Researcher: The target is antibiotic biosynthesis monooxygenase: MIARMWRGPVRKAQKQAYIEYLKETGLSDYAHTSGNRGVWLLCQDKGAEVEFTTLTLWDSIESIKAFAGEDYERARYYPRDREFLTRFDPKVEHFEVVEVAPR

The starting minibinder is: MSRRLRRLRRIQGQDLDNLTKEEADEIFAQAVNVAAGYADSPEGRELIHRLARELNASDDESAVLKRYIPLFIRAAEREDRREARRRGGRRRQ

This is the structural model for those sequences.
Amino acid sequence: MIARMWRGPVRKAQKQAYIEYLKETGLSDYAHTSGNRGVWLLCQDKGAEVEFTTLTLWDSIESIKAFAGEDYERARYYPRDREFLTRFDPKVEHFEVVEVAPR
Amino acid sequence: MSRRLRRLRRIQGQDLDNLTKEEADEIFAQAVNVAAGYADSPEGRELIHRLARELNASDDESAVLKRYIPLFIRAAEREDRREARRRGGRRRQ
């Protein structure tokens, strides 16, 4: 199982508008994509900005490629992201999930 | 010619005059998504951030995009040359 992590900051005043934009650009589609096992949209108050994190879990790299394309380490940006994001990281991080402790 | 250079050349060949905001947004996303393939360089990261900043500050997105697409092309050409040298440096034996 692979975790995929993307981070992007927005100005604090735009927090709610960006949440709505993420819903429009397929946040729920992650949860319904074949091989996706979970989606968390997180945010952290950084003062003037709020840093969003999307943490997604996937069965495999091949499942991620079906979503992100063959060059799966690249971030995928949407047309209106420049209205919100103050930083654009070109790549996203991937992690092998070694263990998930039961609850 | 690499896939990223072909995509950027295609963007450059579009009519970039008098873009609507929506058209400029689409071209921005296309350029940035192509540039992610060479963003391991400081140059690639800088170009992405400058483009976003200048588009947001400008009332003339067409002028900004016309200025930046050639810069993205030059960066892609440099990265293609770096990749070719890395492969050419790996010789048989």
């Amino acid at each position: 199982m692979i975790a995929r992590m993307w981070r992007g900051p927005v100005r604090k005043a735009q927090k709610q508008a960006y949440i709505e934009y993420l819903k429009e650009t397929g946040l729920s589609d992650y949860a319904h994509t074949s091989g996706n096992r979970g989606v968390w949209l997180l945010c952290q108050d950084k003062g003037a900005e709020v840093e969003f994190t999307t943490l997604t879990l996937w069965d495999s790299i091949e499942s991620i490629k079906a979503f992100a394309g063959e060059d799966y380490e690249r971030a995928r940006y949407y047309p209106r992201d420049r209205e919100f994001l103050t930083r654009f990281d070109p790549k996203v991080e991937h992690f092998e999930v070694v263990e998930v402790a039961p609850r | 010619m690499s896939r990223r250079l072909r995509r950027l050349r295609r963007i450059q060949g579009q009519d970039l005059d008098n873009l609507t905001k929506e058209e400029a947004d689409e071209i921005f996303a296309q350029a940035v998504n192509v540039a992610a393939g060479y963003a391991d360089s400081p140059e690639g990261r800088e170009l992405i951030h400058r483009l976003a900043r200048e588009l947001n500050a400008s009332d003339d997105e067409s002028a900004v995009l016309k200025r930046y697409i050639p810069l993205f092309i030059r960066a892609a050409e440099r990265e293609d040359r770096r990749e070719a040298r890395r492969r050419g440096g790996r010789r048989r034996q």

Where do they meet?

Modeller: Mostly along target loops. Binder helices 2 and 3 cover the target's Tyr77, Pro79, Phe88 and Pro90, and surround its Arg82. All structures and outcomes here are computed predictions, untested by experiment.

Researcher: Could you check whether mutating binder alanine 29 to aspartate, alanine 36 to methionine and histidine 49 to asparagine makes a stronger partner?

Modeller: No, a far weaker one is predicted. The alanines touch target Pro79, Arg74 and Pro90, while histidine hydrogen-bonds to target Phe88's backbone. The mutant has no reliable placement, so the start remains the incumbent, our best so far.

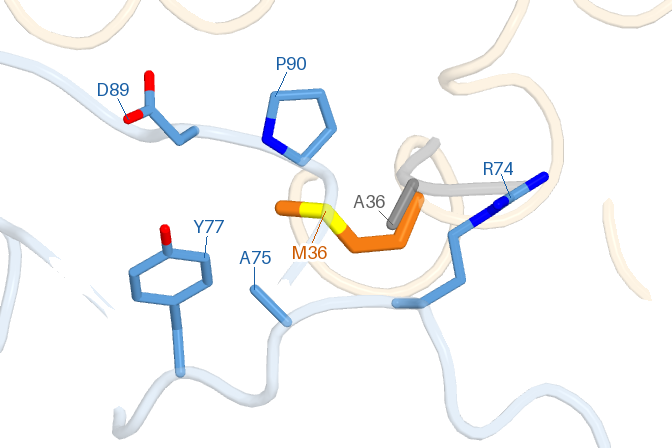
Alanine 36 to methionine near target Arg74 and Pro90, with the old side chain gray, the new orange and target residues blue. Dashes in these pictures mark polar contacts in a single prediction; the text follows the consensus of the predictions, so the two can differ.

Researcher: Would asparagine 33 to phenylalanine, isoleucine 48 to threonine and histidine 49 to valine bind less well?

Modeller: Yes, far less well, as modelled. Phenylalanine and valine cannot replace side-chain hydrogen bonds to the target backbone at Tyr77 and Phe88, which may contribute.

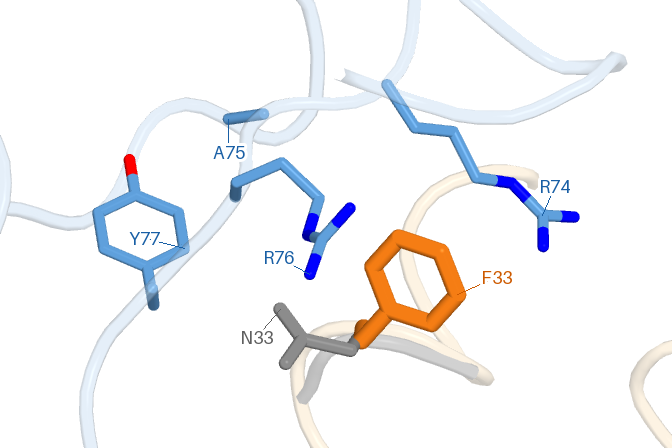
Asparagine 33 to phenylalanine near target Arg74 and Tyr77.

Researcher: Would you keep or drop leucine 55 to glutamate?

Modeller: Drop it; predicted binding suffers badly. Leucine rests against target Arg82. Although glutamate offers an opposite charge, this spot seems to need nonpolar packing.

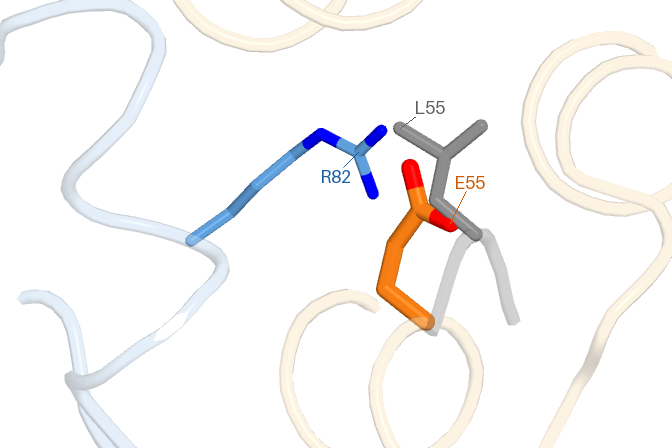
Leucine 55 to glutamate beside target Arg82.

Researcher: What would you expect from histidine 49 to tyrosine with asparagine 56 to glutamine?

Modeller: Expect weaker binding. The originals hydrogen-bond to target Phe88 and Arg82 respectively, and longer replacements may misalign those bonds.

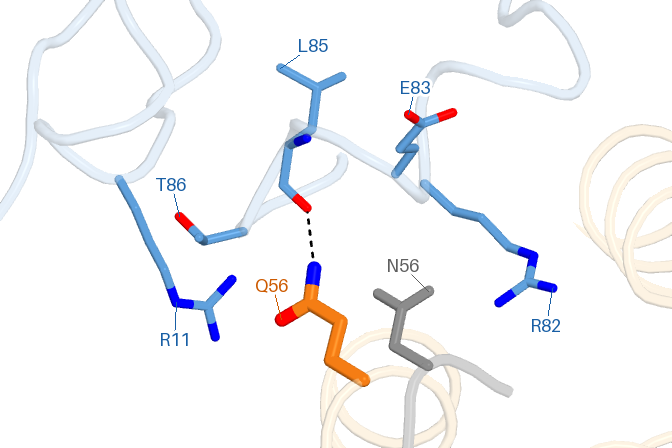
Asparagine 56 to glutamine near target Arg82 and Glu83.

Researcher: True or false: asparagine 33 to aspartate with isoleucine 48 to threonine weakens binding.

Modeller: True, the predicted loss is large. Aspartate cannot donate a hydrogen bond to target Tyr77's backbone, and threonine offers target Phe88 less nonpolar surface. Either could matter.

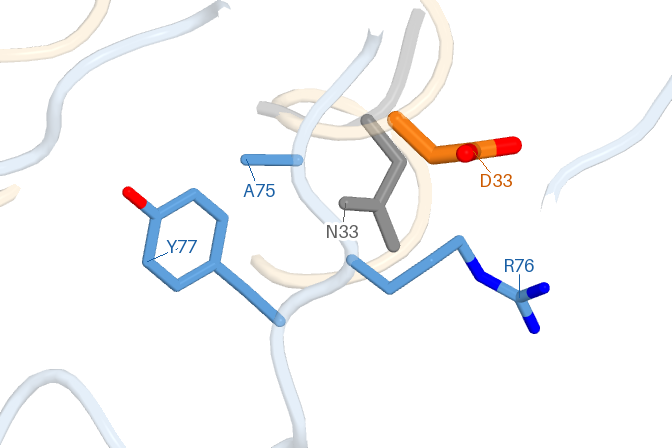
Asparagine 33 to aspartate near target Arg76 and Tyr77.

Researcher: Does phenylalanine 28 to histidine give the target a stronger partner?

Modeller: No, a weaker one in the prediction. Phenylalanine lies against target Arg82 and Phe88, which a smaller, more polar ring probably covers less well.

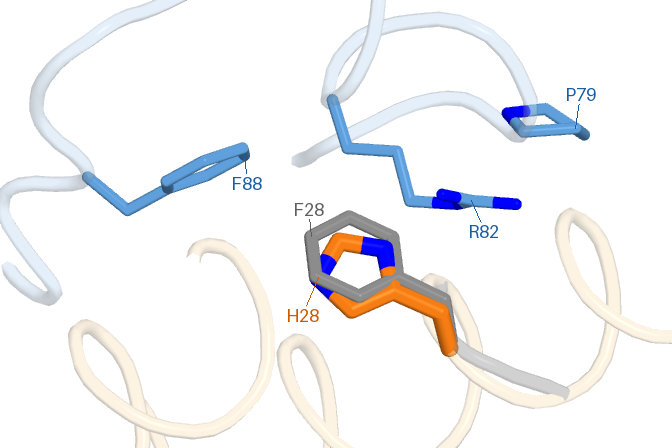
Phenylalanine 28 to histidine near target Arg82 and Phe88.

Researcher: Would the asparagine 33 to methionine mutant bind less well than the incumbent?

Modeller: Yes, computed binding falls. Methionine touches target Arg76, but the hydrogen bonds to target Arg74 and Tyr77 disappear, and binder Ala52 loses contact with target Phe88. The new packing apparently cannot compensate.

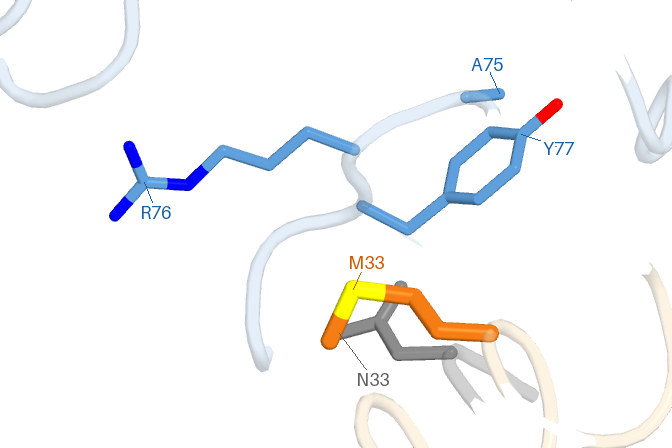
Asparagine 33 to methionine near target Arg76 and Tyr77.

Researcher: Keep or drop aspartate 25 to asparagine with phenylalanine 28 to arginine?

Modeller: Drop it; modelled binding suffers greatly. Aspartate forms a salt bridge with target Arg82. Neutralizing it while replacing the neighboring ring with a positive charge could turn attraction into repulsion.

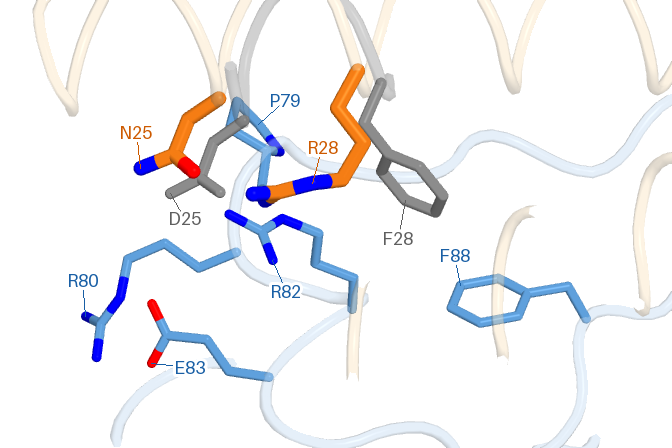
Aspartate 25 to asparagine and phenylalanine 28 to arginine, overlaid on the earlier pose near target Arg82 and Phe88.

Researcher: What should aspartate 25 to lysine with arginine 45 to leucine do?

Modeller: Expect much weaker binding. Lysine may repel target Arg82, though a change in binder Arg45's contact with target Pro90 could also contribute.

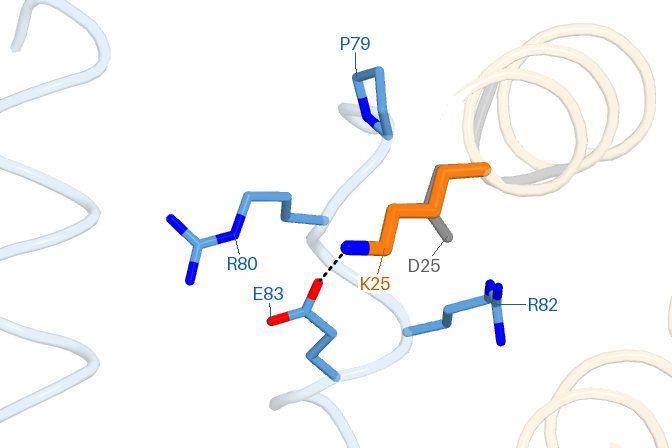
Aspartate 25 to lysine near target Pro79 and Arg82.

Researcher: True or false: aspartate 25 to tyrosine, phenylalanine 28 to tryptophan and arginine 45 to serine weaken binding.

Modeller: True, as predicted. Tyrosine cannot keep the salt bridge, tryptophan may crowd target Phe88, and serine may fall short of target Pro90. The mutant's own contacts are uncertain.

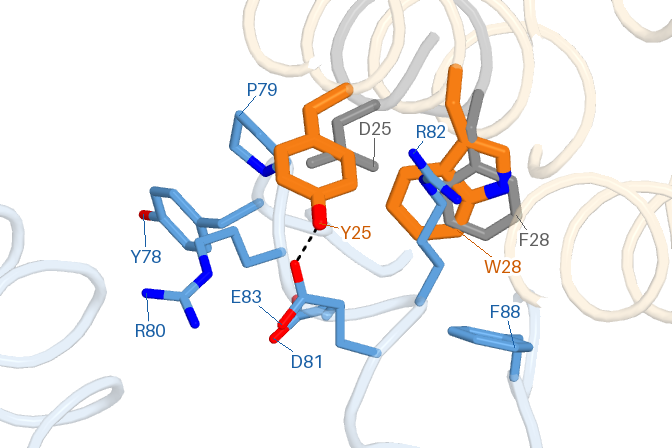
Aspartate 25 to tyrosine and phenylalanine 28 to tryptophan near target Pro79, Arg82 and Phe88.

Researcher: Could you check whether valine 34 to isoleucine, glycine 37 to tyrosine and glutamate 61 to valine make a stronger partner?

Modeller: No, a weaker one is expected. Binder Val34 and Gly37 only graze target Arg74, while binder Glu61 pairs with target Arg82. Added bulk or the lost charge may be responsible.

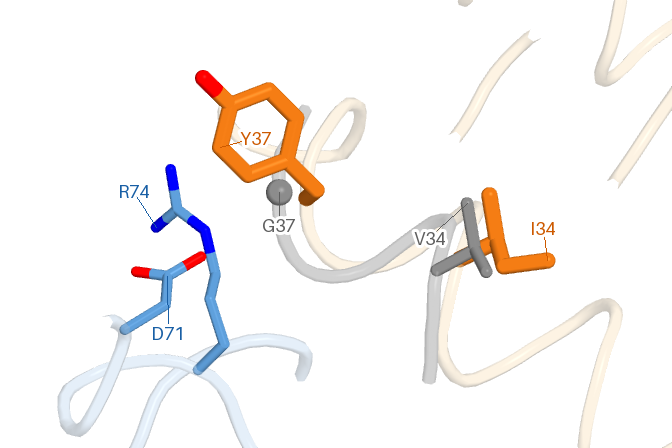
Glycine 37 to tyrosine and valine 34 to isoleucine near target Asp71 and Arg74.

Researcher: Would alanine 29 to isoleucine bind less well?

Modeller: Yes, far less well in the model. Alanine sits against target Pro79, probably leaving no room for a larger, branched side chain.

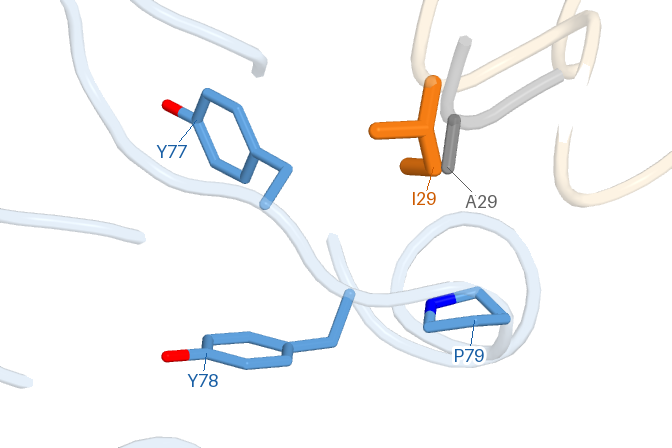
Alanine 29 to isoleucine near target Tyr78 and Pro79.

Researcher: Would you keep or drop arginine 4 to tyrosine with glycine 89 to leucine?

Modeller: Keep it as the new incumbent; predicted binding improves. Neither original steadily touches the target. Tyrosine, on helix 1, hydrogen-bonds to target Asp71, and binder Ala36 gains a backbone hydrogen bond to target Lys91. Leucine, on helix 4, makes no lasting contact, but the two mutations' effects aren't separated.

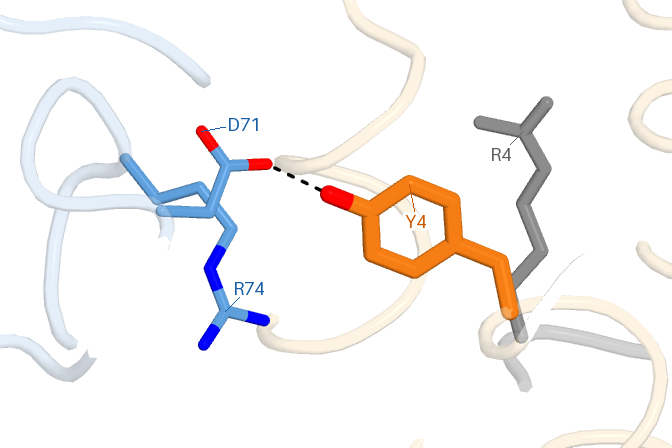
Arginine 4 to tyrosine near target Asp71 and Arg74.

Researcher: What would you expect from alanine 29 to aspartate with histidine 49 to asparagine?

Modeller: Expect far weaker binding. Aspartate may bury a charge where alanine meets target Tyr78 and Pro79, and asparagine may not reach target Phe88's backbone.

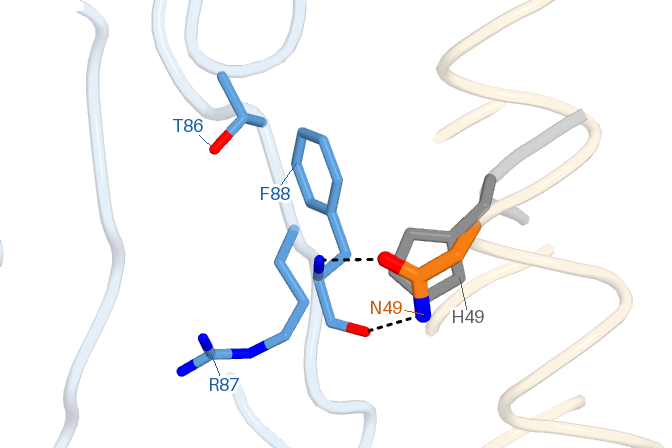
Histidine 49 to asparagine near target Arg87 and Phe88.

Researcher: True or false: histidine 49 to glutamine weakens binding.

Modeller: False, predicted binding strengthens, and this mutant becomes the incumbent. Like histidine, glutamine touches target Arg87 and Phe88 and hydrogen-bonds to the latter's backbone. The contacts therefore don't explain the gain.

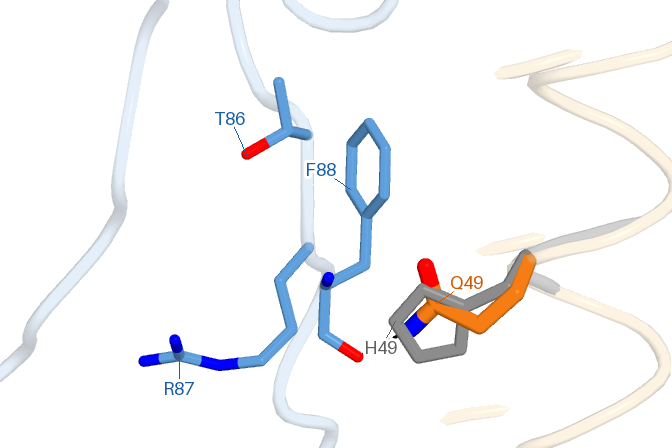
Histidine 49 to glutamine near target Arg87 and Phe88.

Researcher: Does arginine 45 to tyrosine with isoleucine 48 to leucine make a stronger partner?

Modeller: No, a much weaker one is computed. The originals lean on target Pro90 and Phe88 respectively. Tyrosine or the differently branched leucine may fit poorly, but no dependable structure shows which.

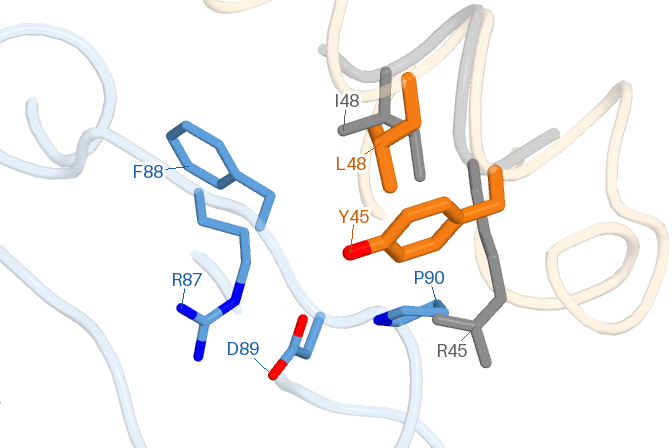
Arginine 45 to tyrosine and isoleucine 48 to leucine near target Phe88 and Pro90.

Researcher: Would valine 34 to isoleucine, arginine 45 to phenylalanine and alanine 52 to proline bind less well?

Modeller: No, this mutant is predicted to bind better, so all three stay. Isoleucine still only brushes target Arg74. Phenylalanine takes over the contact with target Pro90, and aromatic rings often suit proline. Binder Pro52 keeps alanine's contact with target Phe88 and adds target Arg82, while binder Asn33 now touches target Arg76. Better packing is plausible, though no single mutation can be credited.

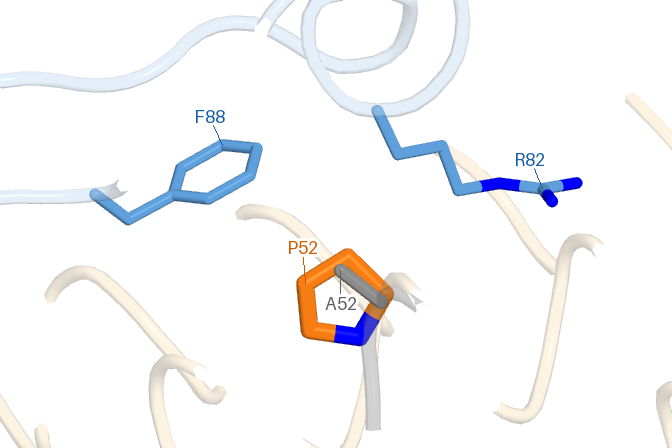
Alanine 52 to proline near target Arg82 and Phe88.

Researcher: Which design is best overall?

Modeller: That one, carrying Tyr4, Ile34, Phe45, Gln49, Pro52 and Leu89, with far better predicted binding than the start: MSRYLRRLRRIQGQDLDNLTKEEADEIFAQAVNIAAGYADSPEGFELIQRLPRELNASDDESAVLKRYIPLFIRAAEREDRREARRRGLRRRQ

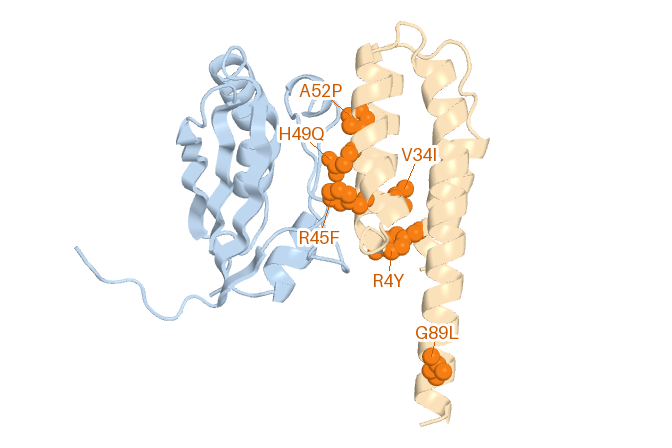
The final complex, with the target pale blue, the binder pale orange and side chains differing from the start as orange spheres.

Researcher: What does this target want from a binder?

Modeller: The predictions favor nonpolar packing around target Phe88 and Arg82, supplied by binder Phe28, Ile48, Pro52 and Leu55. The binder's acidic Asp25 and Glu61 and polar Asn56 also hold that arginine. Binder amides Asn33 and Gln49 suit the target's loop backbone, and small Ala29 suits target Pro79. Binder aromatics Tyr4 and Phe45 are favored, though only within combinations.

The clearest things to avoid in the binder are bulk at 29, a polar ring at 28, an acid at 55 and losing the hydrogen bonds at 33. Combined mutants also caution against removing the acids at 25 and 61 or replacing Ile48.